# Reshaping a nanobody against a MobA/VirD2-like nuclease domain

Our target comes from a Pseudomonadota protein containing a MobA/VirD2-like nuclease domain: MILKGSQRGGAKQLARHLLNTAENEHVHVHELRGFMADDLEAAFQEAYAVSRGTRARQFLFSLSMNPPLQENVPTHTFEMAIEAVEQKLGLDGQPRAVVFHEKEGRRHAHVVWSRIDT

Our starting binder is this nanobody: QVQLQESGGGLVQPGGSLRLSCAASGSTSNIYSMGWYRQAPGKQREQVATINNSGDIYYADSVKGRFTISRDNAKNTVYLQMNSLKPEDTAVYYCNALTRLTSRDYGQSWGQGTQVTVSS

Modelled complex:
Amino acid sequence: MILKGSQRGGAKQLARHLLNTAENEHVHVHELRGFMADDLEAAFQEAYAVSRGTRARQFLFSLSMNPPLQENVPTHTFEMAIEAVEQKLGLDGQPRAVVFHEKEGRRHAHVVWSRIDT
Amino acid sequence: QVQLQESGGGLVQPGGSLRLSCAASGSTSNIYSMGWYRQAPGKQREQVATINNSGDIYYADSVKGRFTISRDNAKNTVYLQMNSLKPEDTAVYYCNALTRLTSRDYGQSWGQGTQVTVSS
Repeated sequence: MILKGSQRGGAKQLARHLLNTAENEHVHVHELRGFMADDLEAAFQEAYAVSRGTRARQFLFSLSMNPPLQENVPTHTFEMAIEAVEQKLGLDGQPRAVVFHEKEGRRHAHVVWSRIDT
Repeated sequence: QVQLQESGGGLVQPGGSLRLSCAASGSTSNIYSMGWYRQAPGKQREQVATINNSGDIYYADSVKGRFTISRDNAKNTVYLQMNSLKPEDTAVYYCNALTRLTSRDYGQSWGQGTQVTVSS
């Protein structure tokens, strides 16, 4: 599994990036933890609003999780990997979104954490 | 179900202009955004421009200042005005619609594509 992480600002831009992809047939927002909103863009806008009480401009951390093309990874395996990265980066307890991208029954994941302690 | 029909592709000289159209039909009330992707031979499909139902617009850096996306909500049609065309703009252009199925699930619909060729 290939993991790629980056720090992000720009709530609308990141939400658009996660929803609009060249290759995916279906996008499923699996989890919105620690947000009042029940919508991906609204959740990231919520994190932006919180960030305005701080000096942080790159208030989100984004992780992509890409298994090899021939593998179907069960949800539990993604969740275990997400928890491991979360602990290693010290992001446990932070608001997070988990989004699955699917094409031809194969999935990869994107996870976004708020970096802002409240 | 959303069906997409592109039109307006063709052959044009460098520096020329083309206007692409994409009409959506079917269950169009669920459309969250519409836009354009392109795929050149031997390349991956790339996003060109999008417009969502709130009017938020995105352009790829390679087309900013040259391409303009617009929408006619009454006809569920989006347009791509392509000015100052370059040979590297040569590709099949695909219309795309992002449909919001639930608060948590989004599906994509694609047109069949229209060829744009920029050559002397």

The site spans a target helix carrying K12, R16 and L19, a loop from N20 to N24, and a strand beginning at E25, with acidic D38, D39 and E41 nearby. The binder's CDR3 runs along that strand, where its R104, Y106 and Q108 pair backbone to backbone with target V29, V27 and E25. CDR1 and CDR2 reach toward the helix, and framework residues cover the loop.

Numbering is sequential along each chain and follows no antibody scheme. Each candidate is built from the best design so far, the parent. Every structure and outcome here is a computed prediction, untested by experiment.

## 1. D105->Q

We begin with D105->Q, which scores far below the parent. The binder's aspartate lies against target H26 and H28 and hydrogen-bonds to both. With glutamine, the binder cannot be placed reliably, so these histidines may prefer a shorter or negatively charged partner.

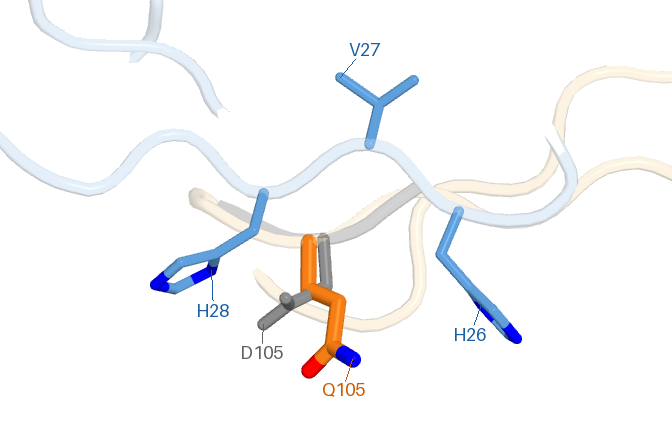
D105->Q beside target H26, V27 and H28, with the old side chain gray, the new one orange and target residues blue. In every panel, a dashed line is a polar contact in that particular model; the discussion ignores those that don't recur across predictions.

## 2. S103->R/R104->I

S103->R/R104->I is expected to reduce affinity sharply. In the parent, S103 only grazes target D38, while R104 forms a salt bridge to it and rests on target V29 and L32. The candidate has no dependable pose, so an arginine one position earlier appears to be no substitute.

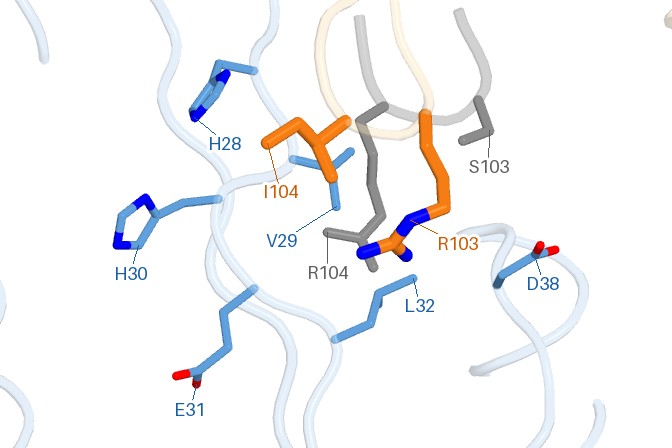
S103->R/R104->I near target V29, L32 and D38.

## 3. L98->F/R104->P

Next comes L98->F/R104->P, scoring far below the parent. Binder L98 normally sits against target L19, where phenylalanine may be too bulky. Proline lacks an amide hydrogen and could disturb the pairing with target V29. Without a trustworthy pose, we cannot choose between these explanations.

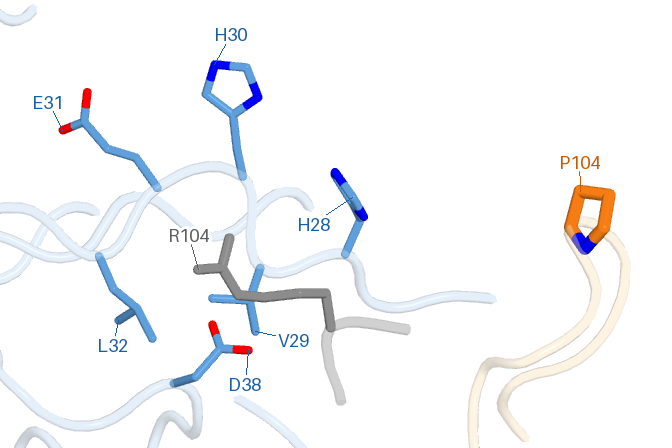
R104->P laid onto the parent's pose, near target V29, L32 and D38.

## 4. Y58->D/R104->Y

With Y58->D/R104->Y, predicted affinity falls steeply. The binder gives up both the ring that leans on target R16 and the positive charge that meets target D38. Aspartate could in principle pair with R16, but no reliable arrangement emerges to support that.

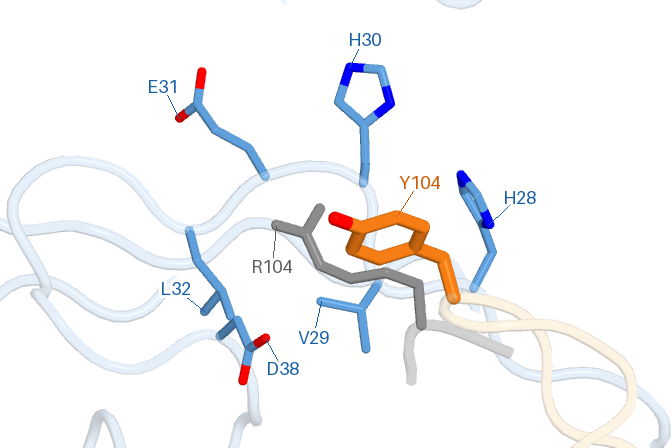
R104->Y alongside target V29, L32 and D38.

## 5. R104->L

R104->L on its own scores below the parent. Leucine might suit the hydrophobic target residues V29 and L32, but it cannot form the salt bridge to D38, and the pose becomes uncertain. This single change suggests that arginine supplies more than a greasy surface.

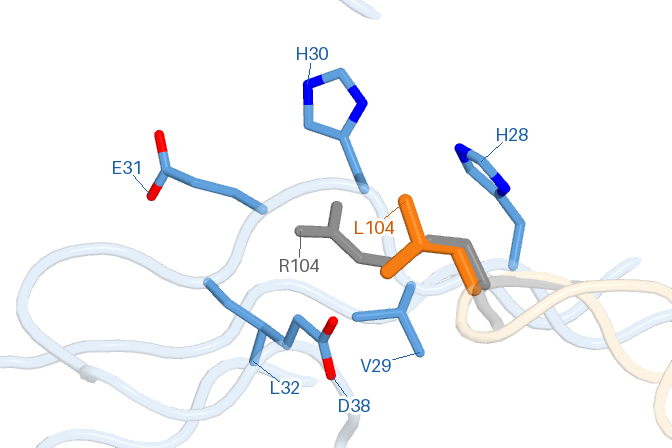
R104->L with target V29, L32 and D38.

## 6. Y32->F/R104->H

The pair Y32->F/R104->H lands far below the parent. Phenylalanine lacks the hydroxyl that binder Y32 can offer its hydrogen-bond partner, target E41. Histidine is shorter than arginine and mostly neutral, probably a poorer match for target D38. The binder's placement is unresolved, and either change could be responsible.

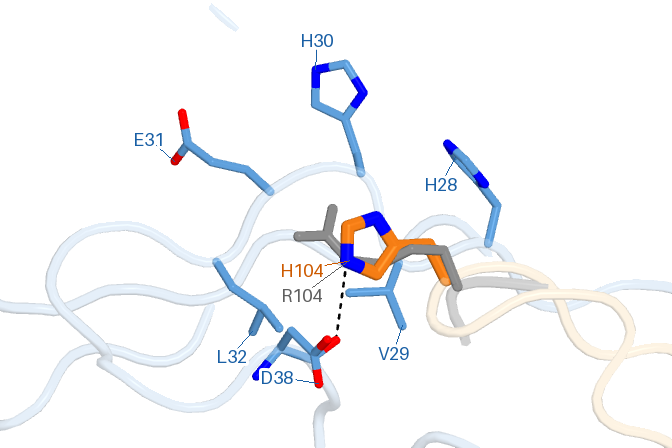
R104->H near target V29, L32 and D38.

## 7. S103->M/Y106->L

For S103->M/Y106->L, we expect a large drop in affinity. Binder Y106 rests against target L19 while its backbone pairs with V27. Leucine removes that broad ring, and methionine adds nonpolar bulk near target D38. Both are plausible costs, but there is no dependable complex to inspect.

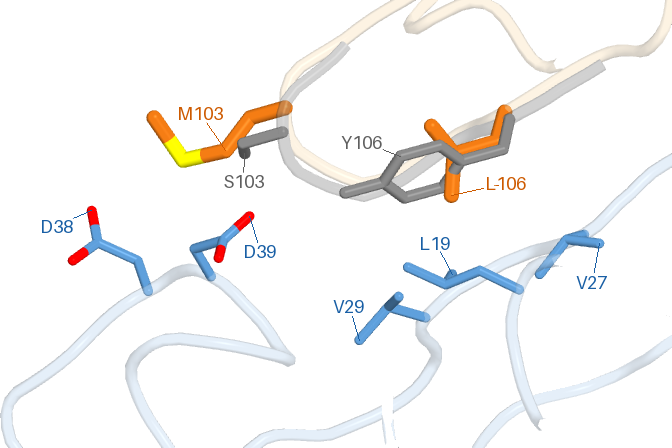
S103->M/Y106->L among target L19, V27, V29, D38 and D39.

## 8. S33->R/Y106->D

S33->R/Y106->D scores far below the parent. Binder S33 hydrogen-bonds to target N20, and arginine here may bring like charge toward target R16. Aspartate at 106 meanwhile offers hydrophobic L19 a charge in place of a ring. No convincing pose results.

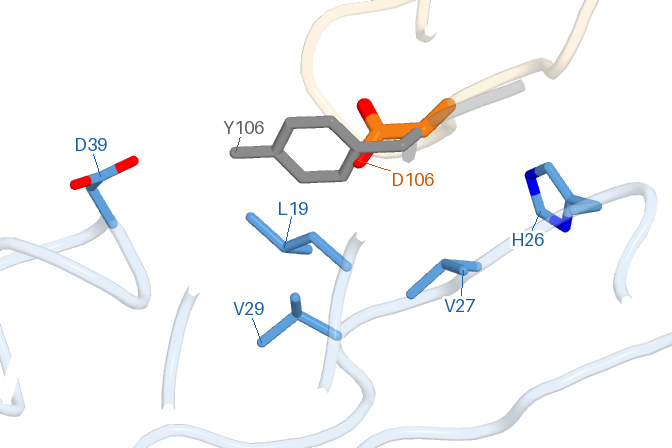
Y106->D laid onto the parent's pose, with target L19, H26 and V27.

## 9. S33->E/Y106->D

Now take S33->E/Y106->D, which is expected to reduce affinity greatly. The residue facing target N20 carries the opposite charge this time, yet placement is again unreliable. Suspicion falls on the shared change, which takes the binder's tyrosine away from target L19.

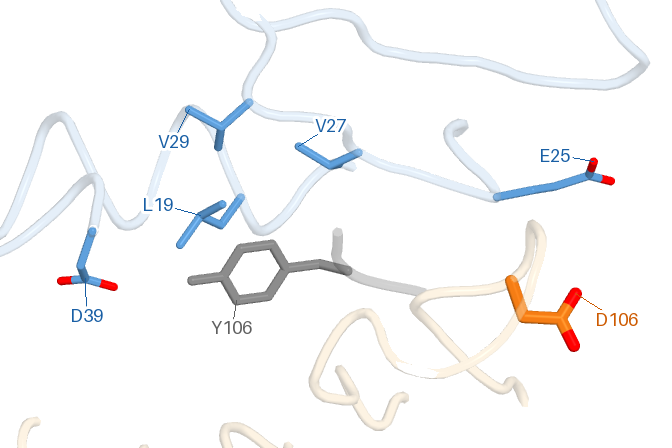
Y106->D superimposed on the parent's pose, with target L19, E25 and V27.

## 10. S33->E/G107->T

S33->E/G107->T scores above the parent, and both changes carry forward. Binder E33 keeps the hydrogen bond to target N20 and has the length and charge to add a salt bridge with R16. Where binder G107 merely brushed target E25, threonine now lies against H26.

Binder T50 and D56 also gain hydrogen bonds to R16, while Y58 loses touch with R16 and D105 with H26. We cannot divide the credit, but E33 is evidently tolerated, which further implicates Y106->D in the previous candidate.

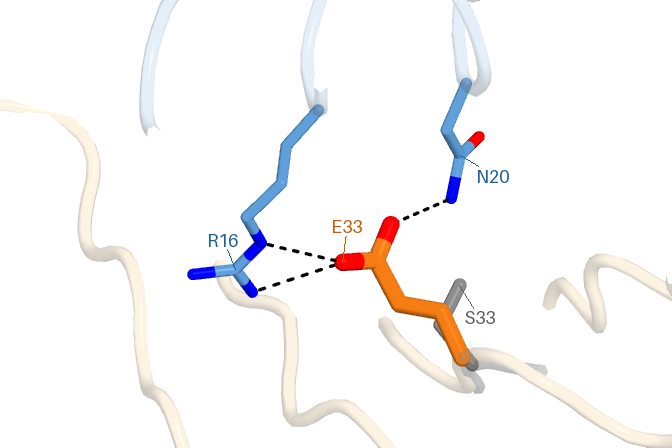
S33->E with target R16 and N20.

## 11. N52->W/R100->N

N52->W/R100->N is expected to enhance affinity and becomes the new parent. Binder N52 hardly reached target R16, whereas tryptophan settles against it, and a broad aromatic face is a good partner for arginine. Binder D56 also closes onto R16.

There are costs: N100 gives up the salt bridge to target D39, and binder E33 loses its bridge to R16. The new packing may outweigh both.

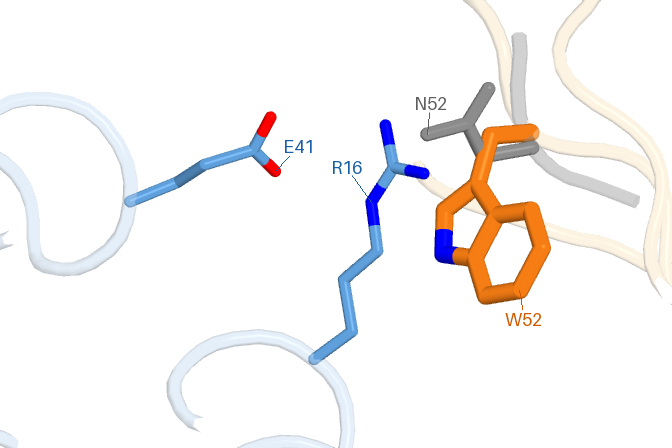
N52->W beside target R16 and E41.

## 12. W52->D

W52->D scores below the parent. An acid might seem a natural partner for target R16, but this one ends up near target E41, where repulsion is likely. The tryptophan contact disappears, and binder D56 loses both its packing and its salt bridge with R16.

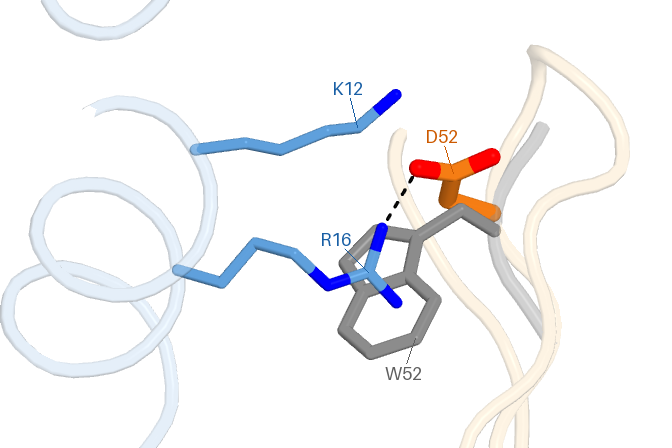
W52->D near target K12 and R16.

## 13. W52->L

With W52->L, predicted affinity also declines. Leucine only skims target R16 and E41, and binder D56 again loses those contacts with R16. No charge is added this time, so the two replacements together suggest that tryptophan's size or aromatic face matters.

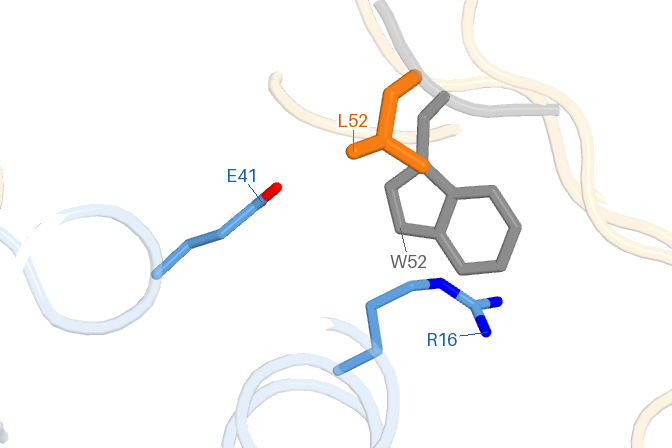
W52->L beside target R16 and E41.

## 14. L98->N/Q108->K

The combination L98->N/Q108->K scores below the parent. Binder Q108 hydrogen-bonds to target N20 and to the backbone of T21, N24 and E25. Lysine stays against the loop but makes none of those bonds.

At binder position 98, asparagine trades packing on target L19 and N20 for a bond to the L19 backbone and contact with T21. Binder E33 and N96 also let go of N20, so a thinner polar network is a likely cause.

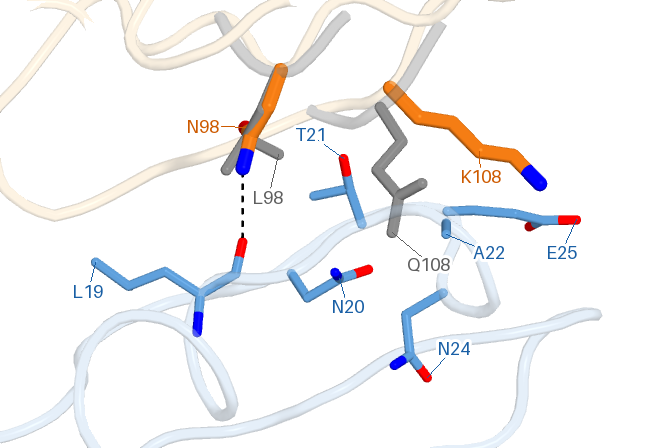
L98->N/Q108->K with target L19, N20, T21, N24 and E25.

## 15. L98->I/R104->N

L98->I/R104->N is expected to reduce affinity markedly. Binder I98 keeps contact with target N20 but leaves L19. N104 preserves the backbone pairing with target V29, yet reaches neither L32 nor D38, and neighbouring S103 loses its hold on D38 and D39. Strand pairing alone seems insufficient, though the changes are not separated.

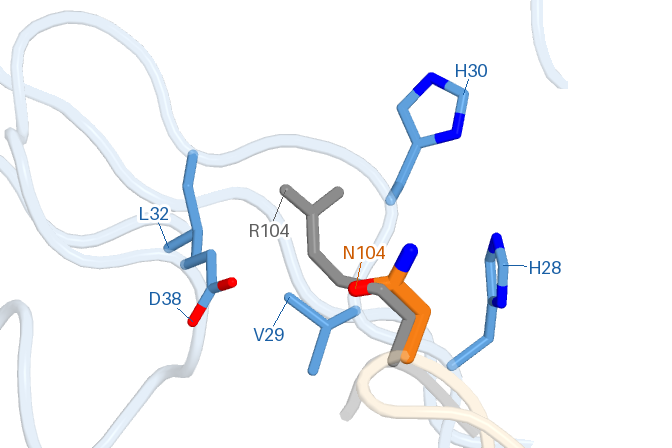
R104->N alongside target H28, V29, L32 and D38.

## 16. Y106->R

The single change Y106->R scores far below the parent. The binder's tyrosine covers target L19 and makes backbone bonds to H26 and V27. Arginine could in principle keep those bonds, yet no reliable pose appears, which points to the ring itself as important.

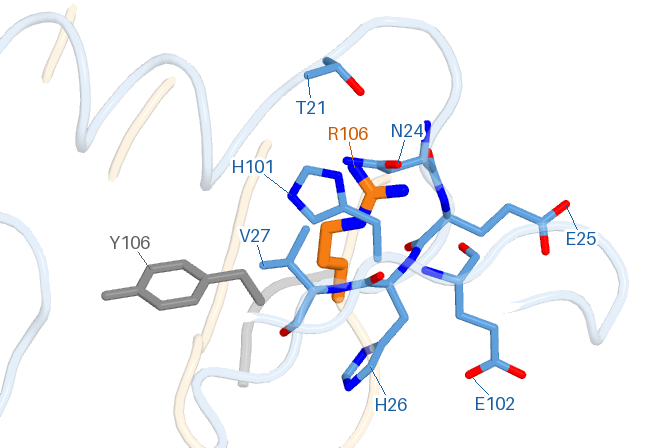
Y106->R laid onto the parent's pose, near target E25, H26 and V27.

## 17. L98->V

L98->V is expected to enhance affinity, and it carries forward. The smaller valine stays against target N20 while giving up L19. Elsewhere, binder S54 gains a hydrogen bond to target R16, and Q108 comes to rest on A22. Less bulk may let the surrounding interface settle. Since isoleucine also gave up L19, R104->N looks the likelier liability in candidate 15.

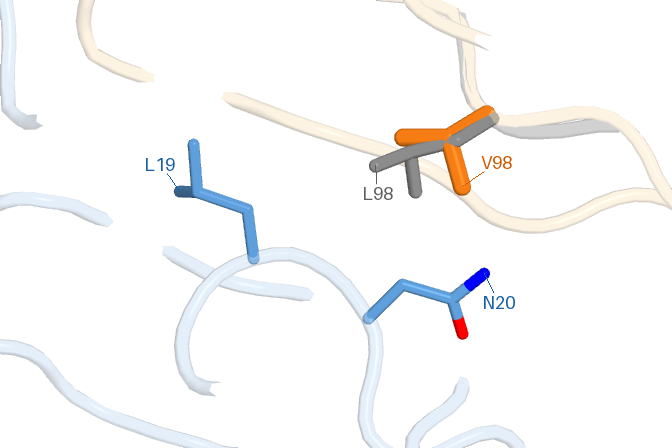
L98->V with target L19 and N20.

## 18. V98->L/L101->T

V98->L/L101->T scores below the parent. Leucine regains target L19, but the contacts from binder S54 to R16 and Q108 to A22 vanish. Neither residue at binder position 101 touches the target consistently, so undoing the valine change is the more probable cause.

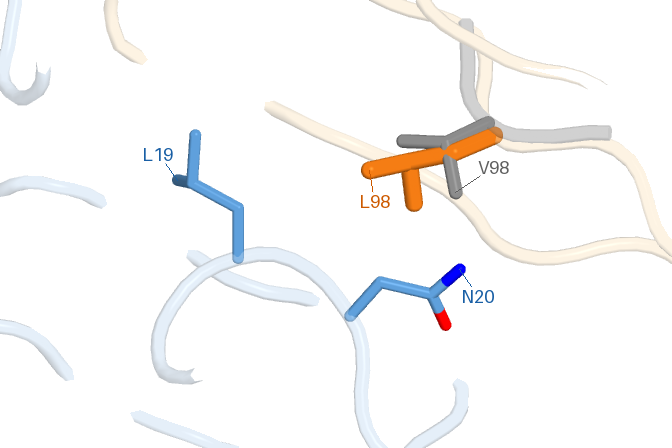
V98->L with target L19 and N20.

## What this target wants

The best design is candidate 17, which carries S33->E/N52->W/L98->V/R100->N/G107->T. It scores far above the start, with a confidently predicted interface.

Here is its sequence: QVQLQESGGGLVQPGGSLRLSCAASGSTSNIYEMGWYRQAPGKQREQVATIWNSGDIYYADSVKGRFTISRDNAKNTVYLQMNSLKPEDTAVYYCNAVTNLTSRDYTQSWGQGTQVTVSS

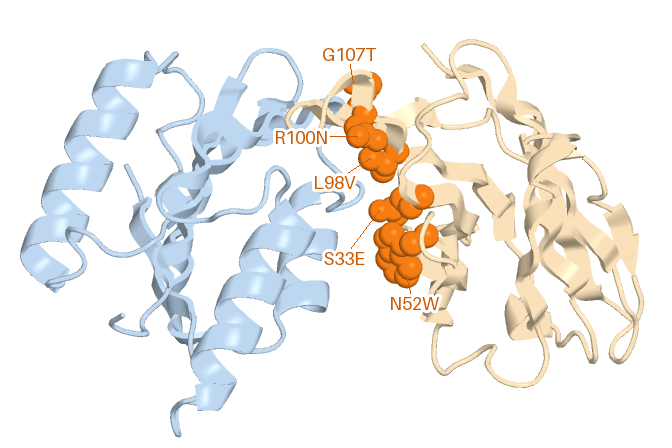
The final complex, with the target pale blue, the binder pale orange and side chains that differ from the start as orange spheres.

The predictions favor a CDR3 that pairs with the target strand through binder positions 104, 106 and 108. At 104 they prefer a long arginine lying across target V29 and L32, although its salt bridge to D38 is absent from the final model. They favor an aspartate at 105 facing target H28, a tyrosine at 106 over L19, and a glutamine at 108 bonding into the loop.

Around target R16, the preferred binder offers a large aromatic at 52, supported by S54 and acidic D56, which also pairs with target K12. Target N20 is met by binder E33, N96 and a compact V98, while framework Y37 and W110 cover target A22.

The predictions argue against replacing binder R104, D105 or Y106, putting lysine at 108, or shrinking W52, whether to leucine or to an acid near target E41. They favor keeping the strand-pairing core intact and refining the fit around target R16 and N20.